# Fitting a minibinder to a methionine-rich helical surface

The chemical problem at this site was how to cover flexible methionines and aromatic rings while accommodating the charged side chains among them. The target was a viral A-type inclusion protein from a Flammeovirgaceae bacterium, possibly a single domain of it.

Target sequence: MRYIYILFFLISCSNNNDLHLSNVELLDDIMKEHDELMLEMKNIKNIKSSLLEIDGIEEDNETVKNLDIARMSMMNFMKDFSNEFAFDKYPMDKKTHENLEGIDLLQVNNKLNDFKENIDDVSEKFETSLTSGQKILNGID

The starting binder, 83 residues long: MFKVIKVEYDENIEAVFVDVERIVDGEKYVYKFAYDLLSEDLFPSPSGYGSKSGGEGLTSEEIEEVEEIALEAAKKLAEEVKQ

The predicted pose of the binder on its target:
């Protein structure tokens, strides 16, 4: 009977903590993916520059436009994310993690999932445009 | 009090990155910004989630102040970079 009481108590205590932990993990995942994509920005620019050196390839080329779209999607992600999650807001402000009262943890979780999908879409645009550009560059050798 | 400690143009990203330091009771906090030369917009940089930012309940006035300081520093370098 003693172990049943302990297990029930632990289950009761975890509900808000589970959503908070999920929000922290989502934030960490988003920031890690953001940082990785920022490191890839040099590749976006370098491949675009190399493509534009090819005779007949100009700014209206489909692959060049897709590289520009990828860059713009990354910068738009930064702007949209910072508008939703400012420095002084949960979960960005770690001080807010000390008292979760009054915070709609589920709403934040839903928004963070939307931003996770958004940054994943940015990542796909990077991969697709960089692969296409590199394939063109490899074909001229 | 806010102090600009880094202003750096990254030609690969085409943005100016600004770090602004705040000292409160001997502790240092760093706020990071990106200024996109193409859109001419300043954002907090999401990179640096692990920046030292304890005690980070900035007032609305402090947020405006740090953003104005970062924007001024970023625009100055951005104008030097543009031809």
């Amino acid at each position: 009977m003693r172990y049943i009481y302990i297990l029930f108590f632990l289950i009761s205590c975890s509900n808000n903590n589970d959503l908070h932990l999920s929000n922290v993990e989502l934030l960490d995942d988003i920031m890690k993916e953001h940082d990785e994509l920022m490191l890839e920005m040099k590749n976006i620019k370098n491949i675009k520059s190399s493509l534009l050196e090819i005779d007949g390839i100009e700014e209206d080329n489909e692959t060049v436009k897709n590289l520009d779209i990828a860059r713009m999607s990354m910068m738009n992600f930064m702007k949209d994310f910072s508008n939703e999650f400012a420095f002084d807001k949960y979960p960005m402000d770690k001080k807010t993690h000390e008292n979760l009262e009054g915070i709609d943890l589920l709403q934040v979780n839903n928004k963070l999932n939307d931003f996770k999908e958004n940054i994943d879409d940015v990542s796909e645009k990077f991969e697709t445009s960089l692969t296409s550009g590199q394939k063109i560059l490899n074909g001229i050798d | 009090m806010f102090k600009v400690i880094k202003v750096e143009y990254d030609e690969n990203i085409e943005a100016v990155f600004v770090d602004v330091e705040r000292i409160v009771d001997g502790e240092k906090y760093v706020y990071k910004f990106a200024y996109d030369l193409l859109s001419e917009d300043l954002f907090p940089s999401p990179s640096g989630y692990g920046s030292k930012s304890g005690g980070e309940g900035l007032t609305s006035e402090e947020i405006e102040e740090v953003e104005e300081i970062a924007l001024e520093a970023a625009k100055k370098l951005a104008e030097e970079v543009k031809q």

All structures and outcomes described here were computed, and none was measured. Each candidate was built on the best design so far, the incumbent, and compared with it.

## F43Q

Introduced into the starting design, F43Q produced a predicted loss in binding. The binder's Phe43, on its fourth strand, had rested against target Met78 and Lys79. Glutamine kept both contacts and hydrogen-bonded to the target's Met75 backbone, but that bond apparently did not repay the loss of a broad, nonpolar ring.

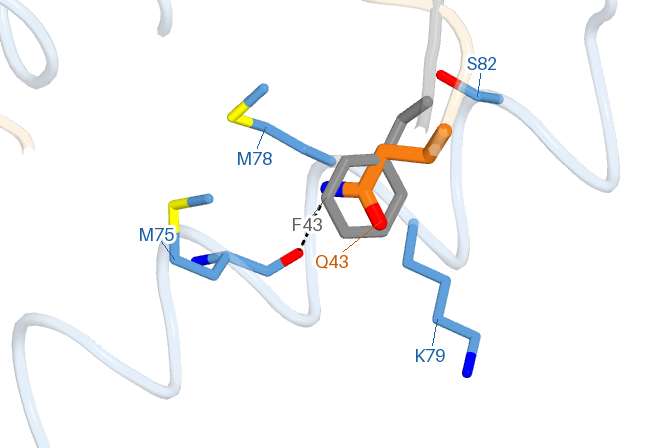
F43Q beside target Met75, Met78 and Lys79, with the old side chain gray, the new one orange and target residues blue. Each close-up shows one of several predicted models, with close polar atoms joined by dashes; the discussion ignores those that don't recur across predictions.

## N12H+I13F

The N12H+I13F variant looked like a far worse binder in the prediction. In the incumbent's loop, Asn12 lay against target Lys42, while Ile13 contacted Met38 and Met41 and made a backbone hydrogen bond to Arg71. The candidate could not be placed reliably, so crowding by the larger rings remained a guess.

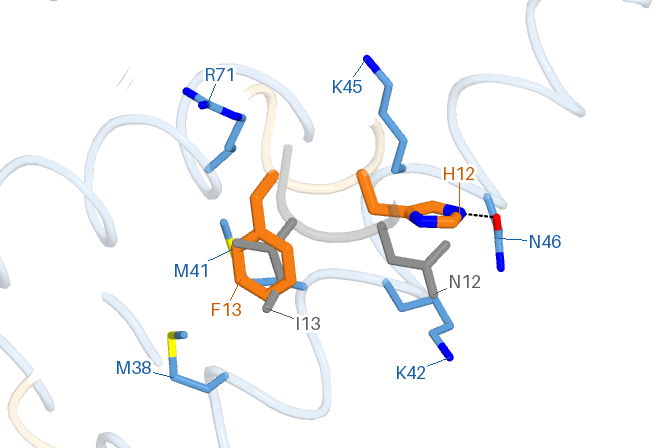
N12H+I13F with target Met38, Met41, Lys42 and Arg71.

## D36A+S45D

D36A+S45D left the binder's modelled hold far looser. Asp36, on the third strand, had formed a salt bridge with target Arg71 and touched Met75. Alanine did neither, and the binder's Ile13 and Leu38 also lost their contacts with Arg71. Loop residue 45 merely settled closer against target Met78. Losing the arginine's partners seemed the likelier cause, although the mutations were not separated.

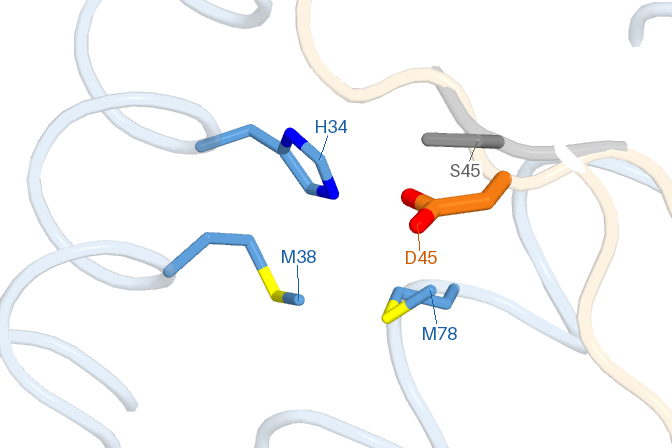
S45D near target His34, Met38 and Met78.

## P44W+L58Y

Under P44W+L58Y, the predicted interface became neither stronger nor weaker. On the fourth strand, tryptophan kept proline's contacts with target Ser82 and Phe87 and added Phe81 and Met92. Loop residue Leu58 had only grazed target Asp88, whereas tyrosine lay against both Asp88 and Phe87. The extra contacts gave no clue as to why nothing was gained, and the incumbent stayed.

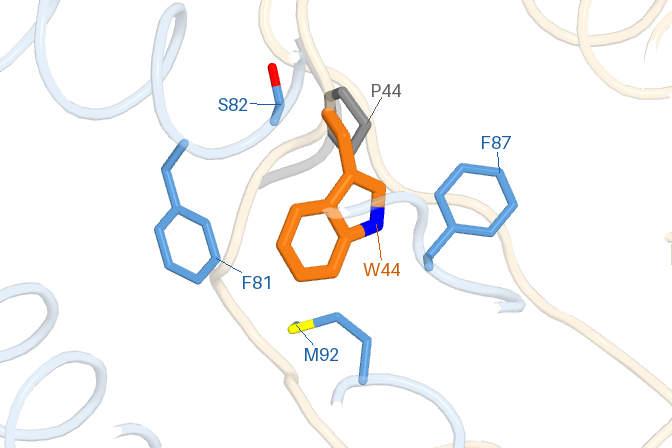
P44W among target Phe81, Ser82, Phe87 and Met92.

## G55K+G57P

G55K+G57P compared favorably with the incumbent in predicted binding and was carried forward. Gly55, in a binder loop, had had no consistent partner, but lysine reached target Phe87. Residue 57 exchanged a glancing contact with target Asp93 for one with Asp88. Lysine's methylenes can cover an aromatic ring, and proline restricts a flexible backbone, so either mutation could have helped.

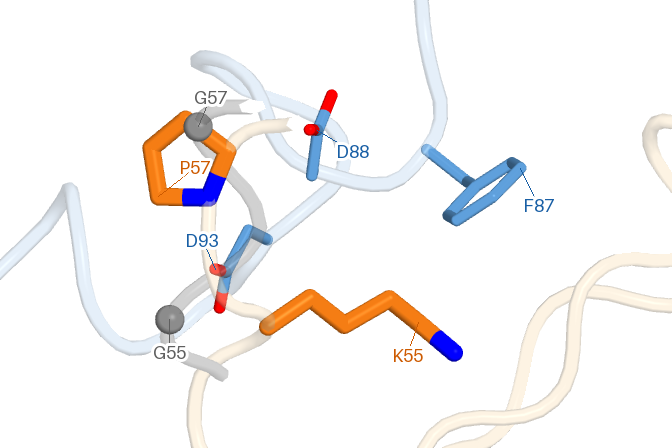
G55K+G57P near target Phe87, Asp88 and Asp93, with the old binder laid onto the new pose.

## G54A

Added to this new incumbent, G54A produced a predicted gain in binding and was kept. Glycine had made no lasting contact, and alanine only brushed target Asp88. Around it, however, the binder's Ser53 gained a hydrogen bond to Asp88, Phe33 regained a contact with target Phe87, and Pro44 reached Ala86. I inferred that the methyl group helped by narrowing the loop's choice of conformations.

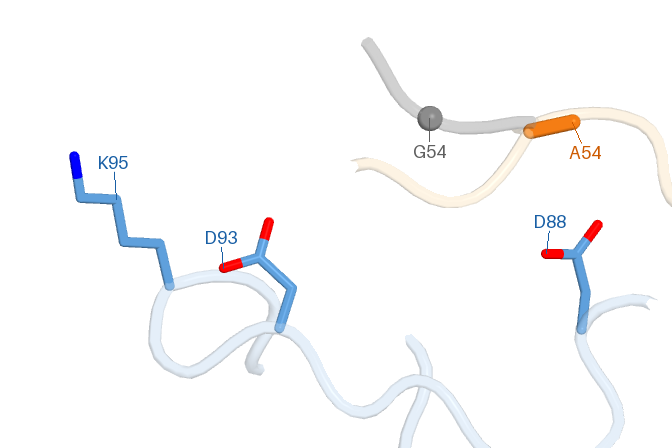
G54A near target Asp88, Asp93 and Lys95.

## Y49I+G50R

The Y49I+G50R variant looked like a better binder in the model and became the incumbent. Tyr49, in the first helix, had by then moved from target Leu27 and Met31 to Phe81, Phe85 and Ala86, with a hydrogen bond to Ser82. Isoleucine kept the phenylalanines, gave up Ala86 and Ser82, and added Met92.

Gly50 had scarcely reached that methionine, whereas arginine lay along target Met31 and formed a salt bridge with Asp35. Both side chains suited their surroundings, and neither could be credited alone.

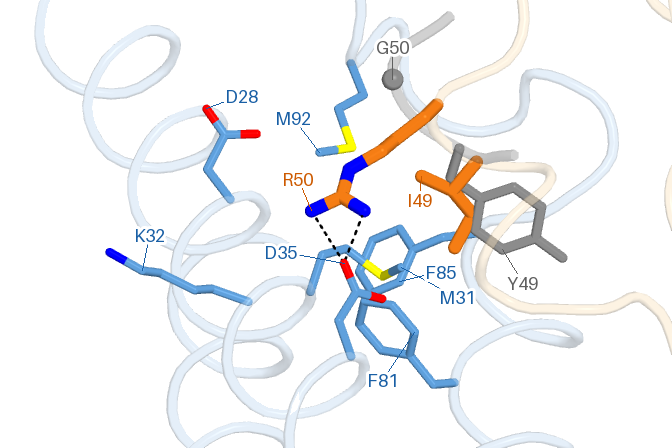
Y49I+G50R with target Met31, Asp35, Phe81, Phe85 and Met92.

## R50Y+I63Y

R50Y+I63Y left the predicted hold as it was, and was not retained. Tyr50 gave up the salt bridge to target Asp35 but kept Met31, added Met92 and hydrogen-bonded to Asp28. In the second helix, residue 63 contacted target Phe87 before and after. The new contacts may have offset the lost bridge, which suggested that arginine was not the only workable choice.

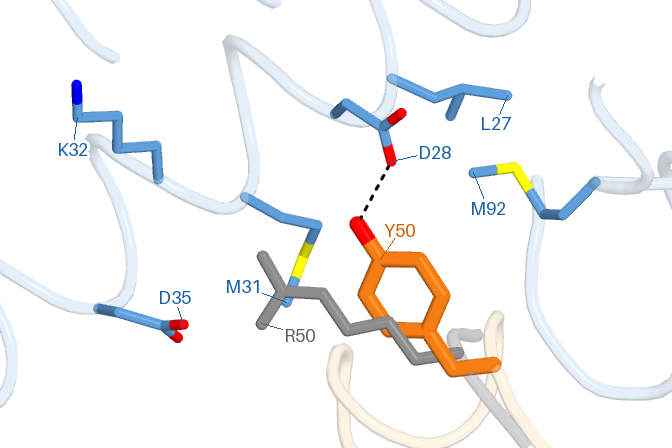
R50Y near target Asp28, Met31, Asp35 and Met92.

## F43E

Under F43E, the modelled interface became much weaker. The binder's Phe43 now spanned target Met75, Met78 and Lys79, and glutamate kept only the lysine. The binder's Asp41 also lost its salt bridge to Lys79. A carboxylate is costly to bury beside methionines, which probably outweighed any attraction to the nearby positive charge.

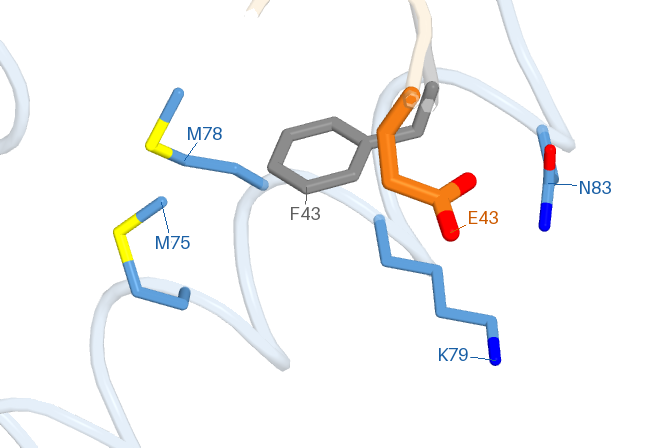
F43E beside target Met75, Met78 and Lys79.

## N12A+A15R

N12A+A15R fell far below the incumbent in predicted binding. Ala12 only skimmed target Lys42 and Lys45. On the second strand, Ala15 had just reached target Met75, and arginine there brought a positive charge close to Arg71. The binder's Ile13 also lost target Met38 and Met75. Repulsion and a disturbed loop were plausible causes, though neither mutation was tested alone.

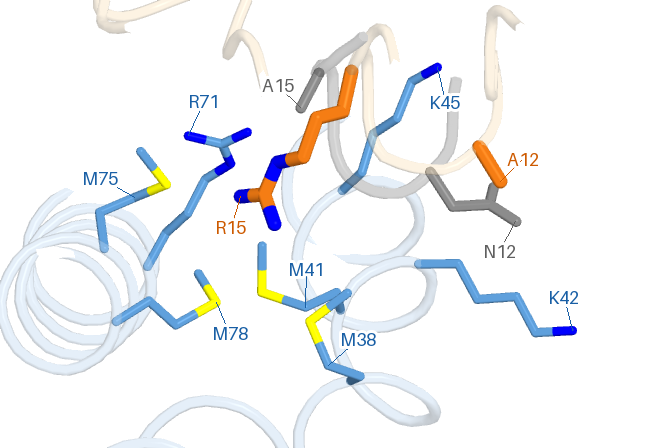
N12A+A15R with target Met38, Lys42, Lys45, Arg71 and Met75.

## I13V+S45D

Introduced into the incumbent, I13V+S45D produced no net change in predicted binding and was set aside. Valine preserved isoleucine's contacts with target Met38, Met41 and Met75, and the backbone bond to Arg71. Asp45 stayed peripheral, near target Met78 and Ser82. Its tolerance here pointed further toward D36A as the cause of the earlier loss, although the background had changed.

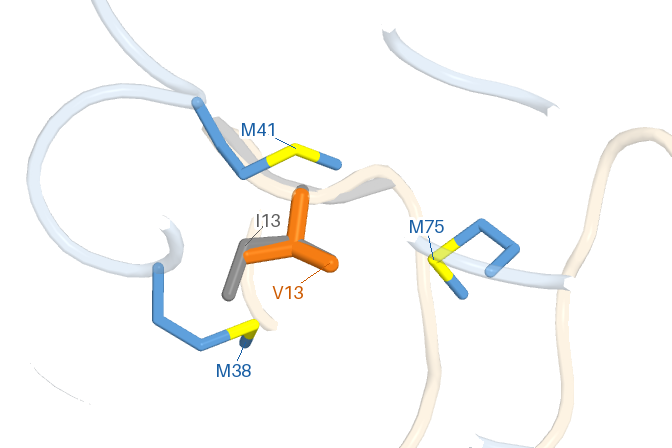
I13V against target Met38, Met41 and Met75.

## Y31L

The Y31L variant looked like neither a better nor a worse binder in the prediction, so Tyr31 stayed. Both side chains reached from the third strand to target Phe87. Nonpolar contact appeared sufficient here, with no need for a ring.

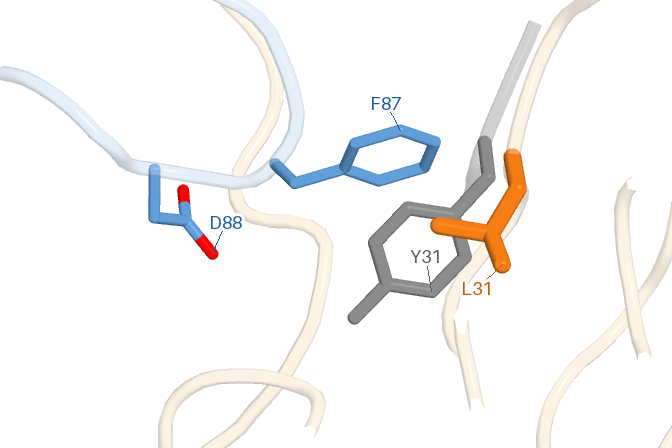
Y31L beside target Phe87 and Asp88.

## F33A+F43M

F33A+F43M left the computed hold much looser. Truncating Phe33, on the third strand, removed its contact with target Phe87, while Met43 kept target Met75 and Met78 but missed Lys79. The binder shifted, and its Pro44 came away from target Ala86 and Phe87. With both rings removed together, the loss could not be divided between them.

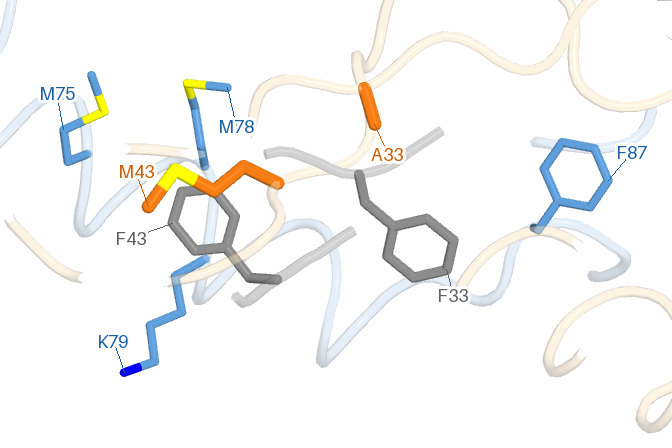
F33A+F43M with target Met75, Met78, Lys79 and Phe87.

## N12E

Under N12E, the predicted interface was essentially as strong as before, and the incumbent stood. Like asparagine, glutamate lay against target Lys42 without forming a salt bridge. Placing an opposite charge nearby was apparently not enough.

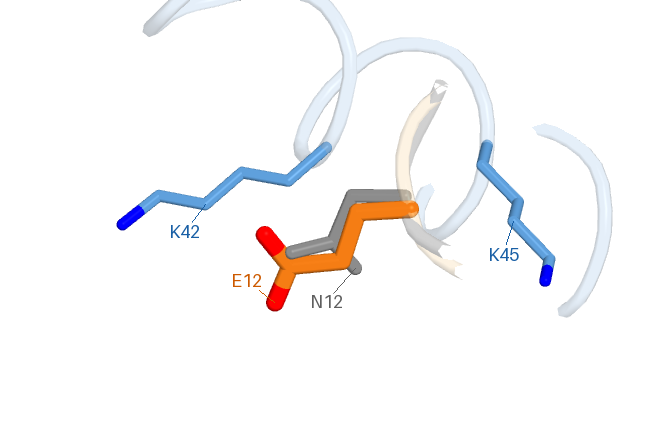
N12E near target Lys42 and Lys45.

## E14D+P44N

E14D+P44N came out level with the incumbent in predicted binding and was not adopted. Glu14, on the second strand, had originally paired with target Arg71 but now rested against Lys45, with which aspartate formed a salt bridge. Asn44 kept proline's backbone bond to target Ser82 and its contacts with Ala86 and Phe87. Solvent exposure may have limited the new bridge's value.

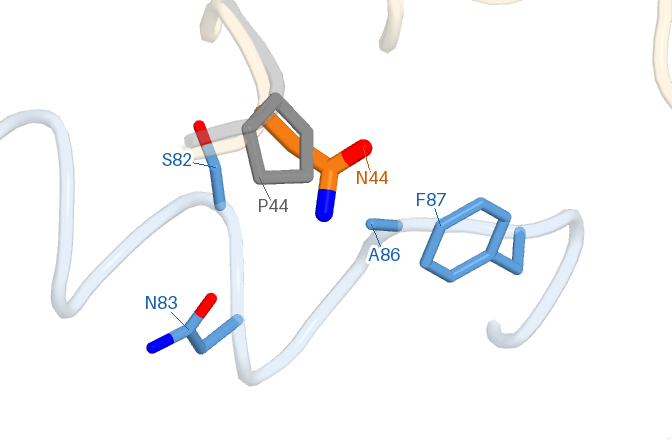
P44N with target Ser82, Ala86 and Phe87.

## E11P+E67D

Introduced into the incumbent, E11P+E67D produced no net predicted change and was dropped. Loop residue 11 kept its backbone hydrogen bond to target Lys45, while residue 67, in the second helix, remained at the fringe of target Phe87. Neither original side chain seemed to contribute much.

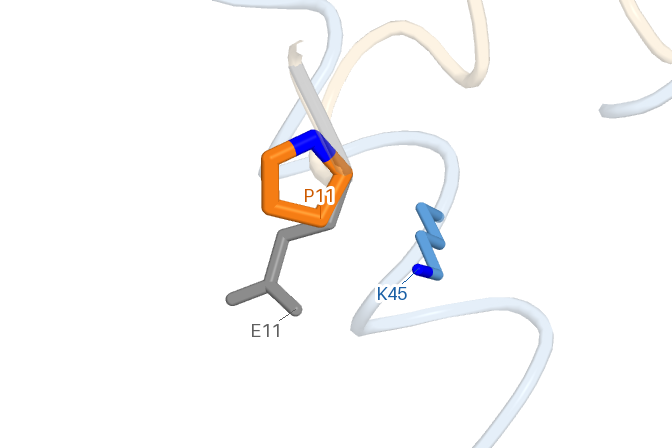
E11P beside target Lys45.

## F43Y

The F43Y variant looked like a worse binder in the model. Tyrosine retained target Met78 and Lys79 but lost Met75. The added hydroxyl may have displaced the ring or been awkward to bury. With the glutamine and glutamate results, this suggested that the position disfavored polar groups.

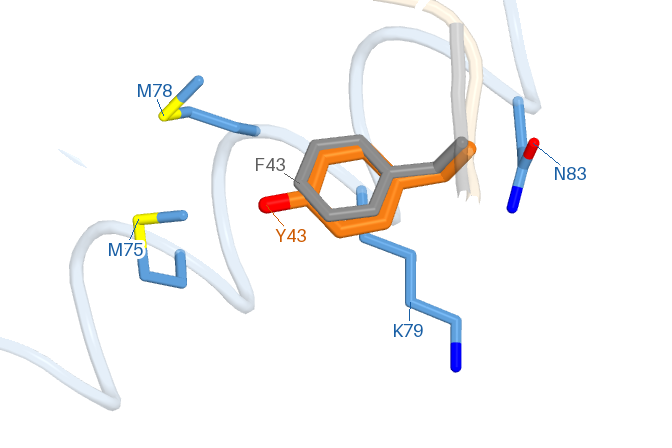
F43Y beside target Met75, Met78 and Lys79.

## E11Q+S47D

E11Q+S47D left the predicted hold unchanged and was not kept. Gln11 preserved the backbone bond to target Lys45. In the first helix, Ser47 had brushed target Met31, and aspartate there sat near the like-charged Asp35. No penalty emerged, perhaps because water screened the charges.

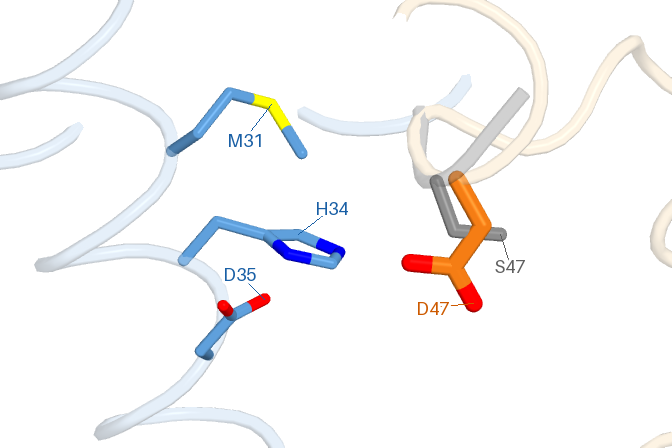
S47D near target Met31, His34 and Asp35.

## The resulting design

The best design carried Y49I+G50R+G54A+G55K+G57P. It was predicted to bind far better than the start, through a confidently modelled interface.

Final sequence: MFKVIKVEYDENIEAVFVDVERIVDGEKYVYKFAYDLLSEDLFPSPSGIRSKSAKEPLTSEEIEEVEEIALEAAKKLAEEVKQ

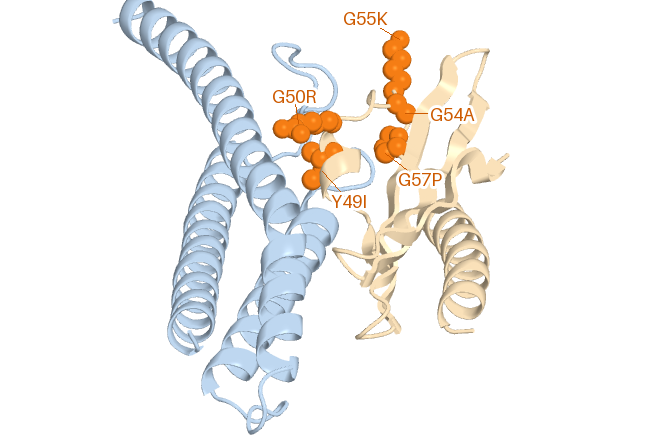
The whole final complex, target pale blue and binder pale orange, with side chains that differ from the start as orange spheres.

## What this target wants from a binder

The predictions favored nonpolar cover for the target's methionines and phenylalanines. The clearest preference was for phenylalanine at binder position 43, across target Met75, Met78 and Lys79. Isoleucine or valine at 13 suited target Met38, Met41 and Met75. The binder's Tyr31, Phe33, Leu58 and Ile63 surrounded target Phe87, with leucine serving equally at 31.

Among charged contacts, the favored designs kept binder Asp36 paired with target Arg71, and Asp41 with Lys79. Gains came from replacing glycines in the loop facing target Phe87 and Asp88, where Ala54 finally made a backbone bond to Asp88. They also came from combining Ile49, against target Phe81, Phe85 and Met92, with Arg50, against Met31 and Asp35. Positions 11 and 44 tolerated varied side chains.

The predictions argued most directly against polar groups at 43. From paired mutations, and so less certainly, they also argued against larger rings at 12 and 13, alanine at 33 or 36, and a positive charge at 15 beside the target's Arg71.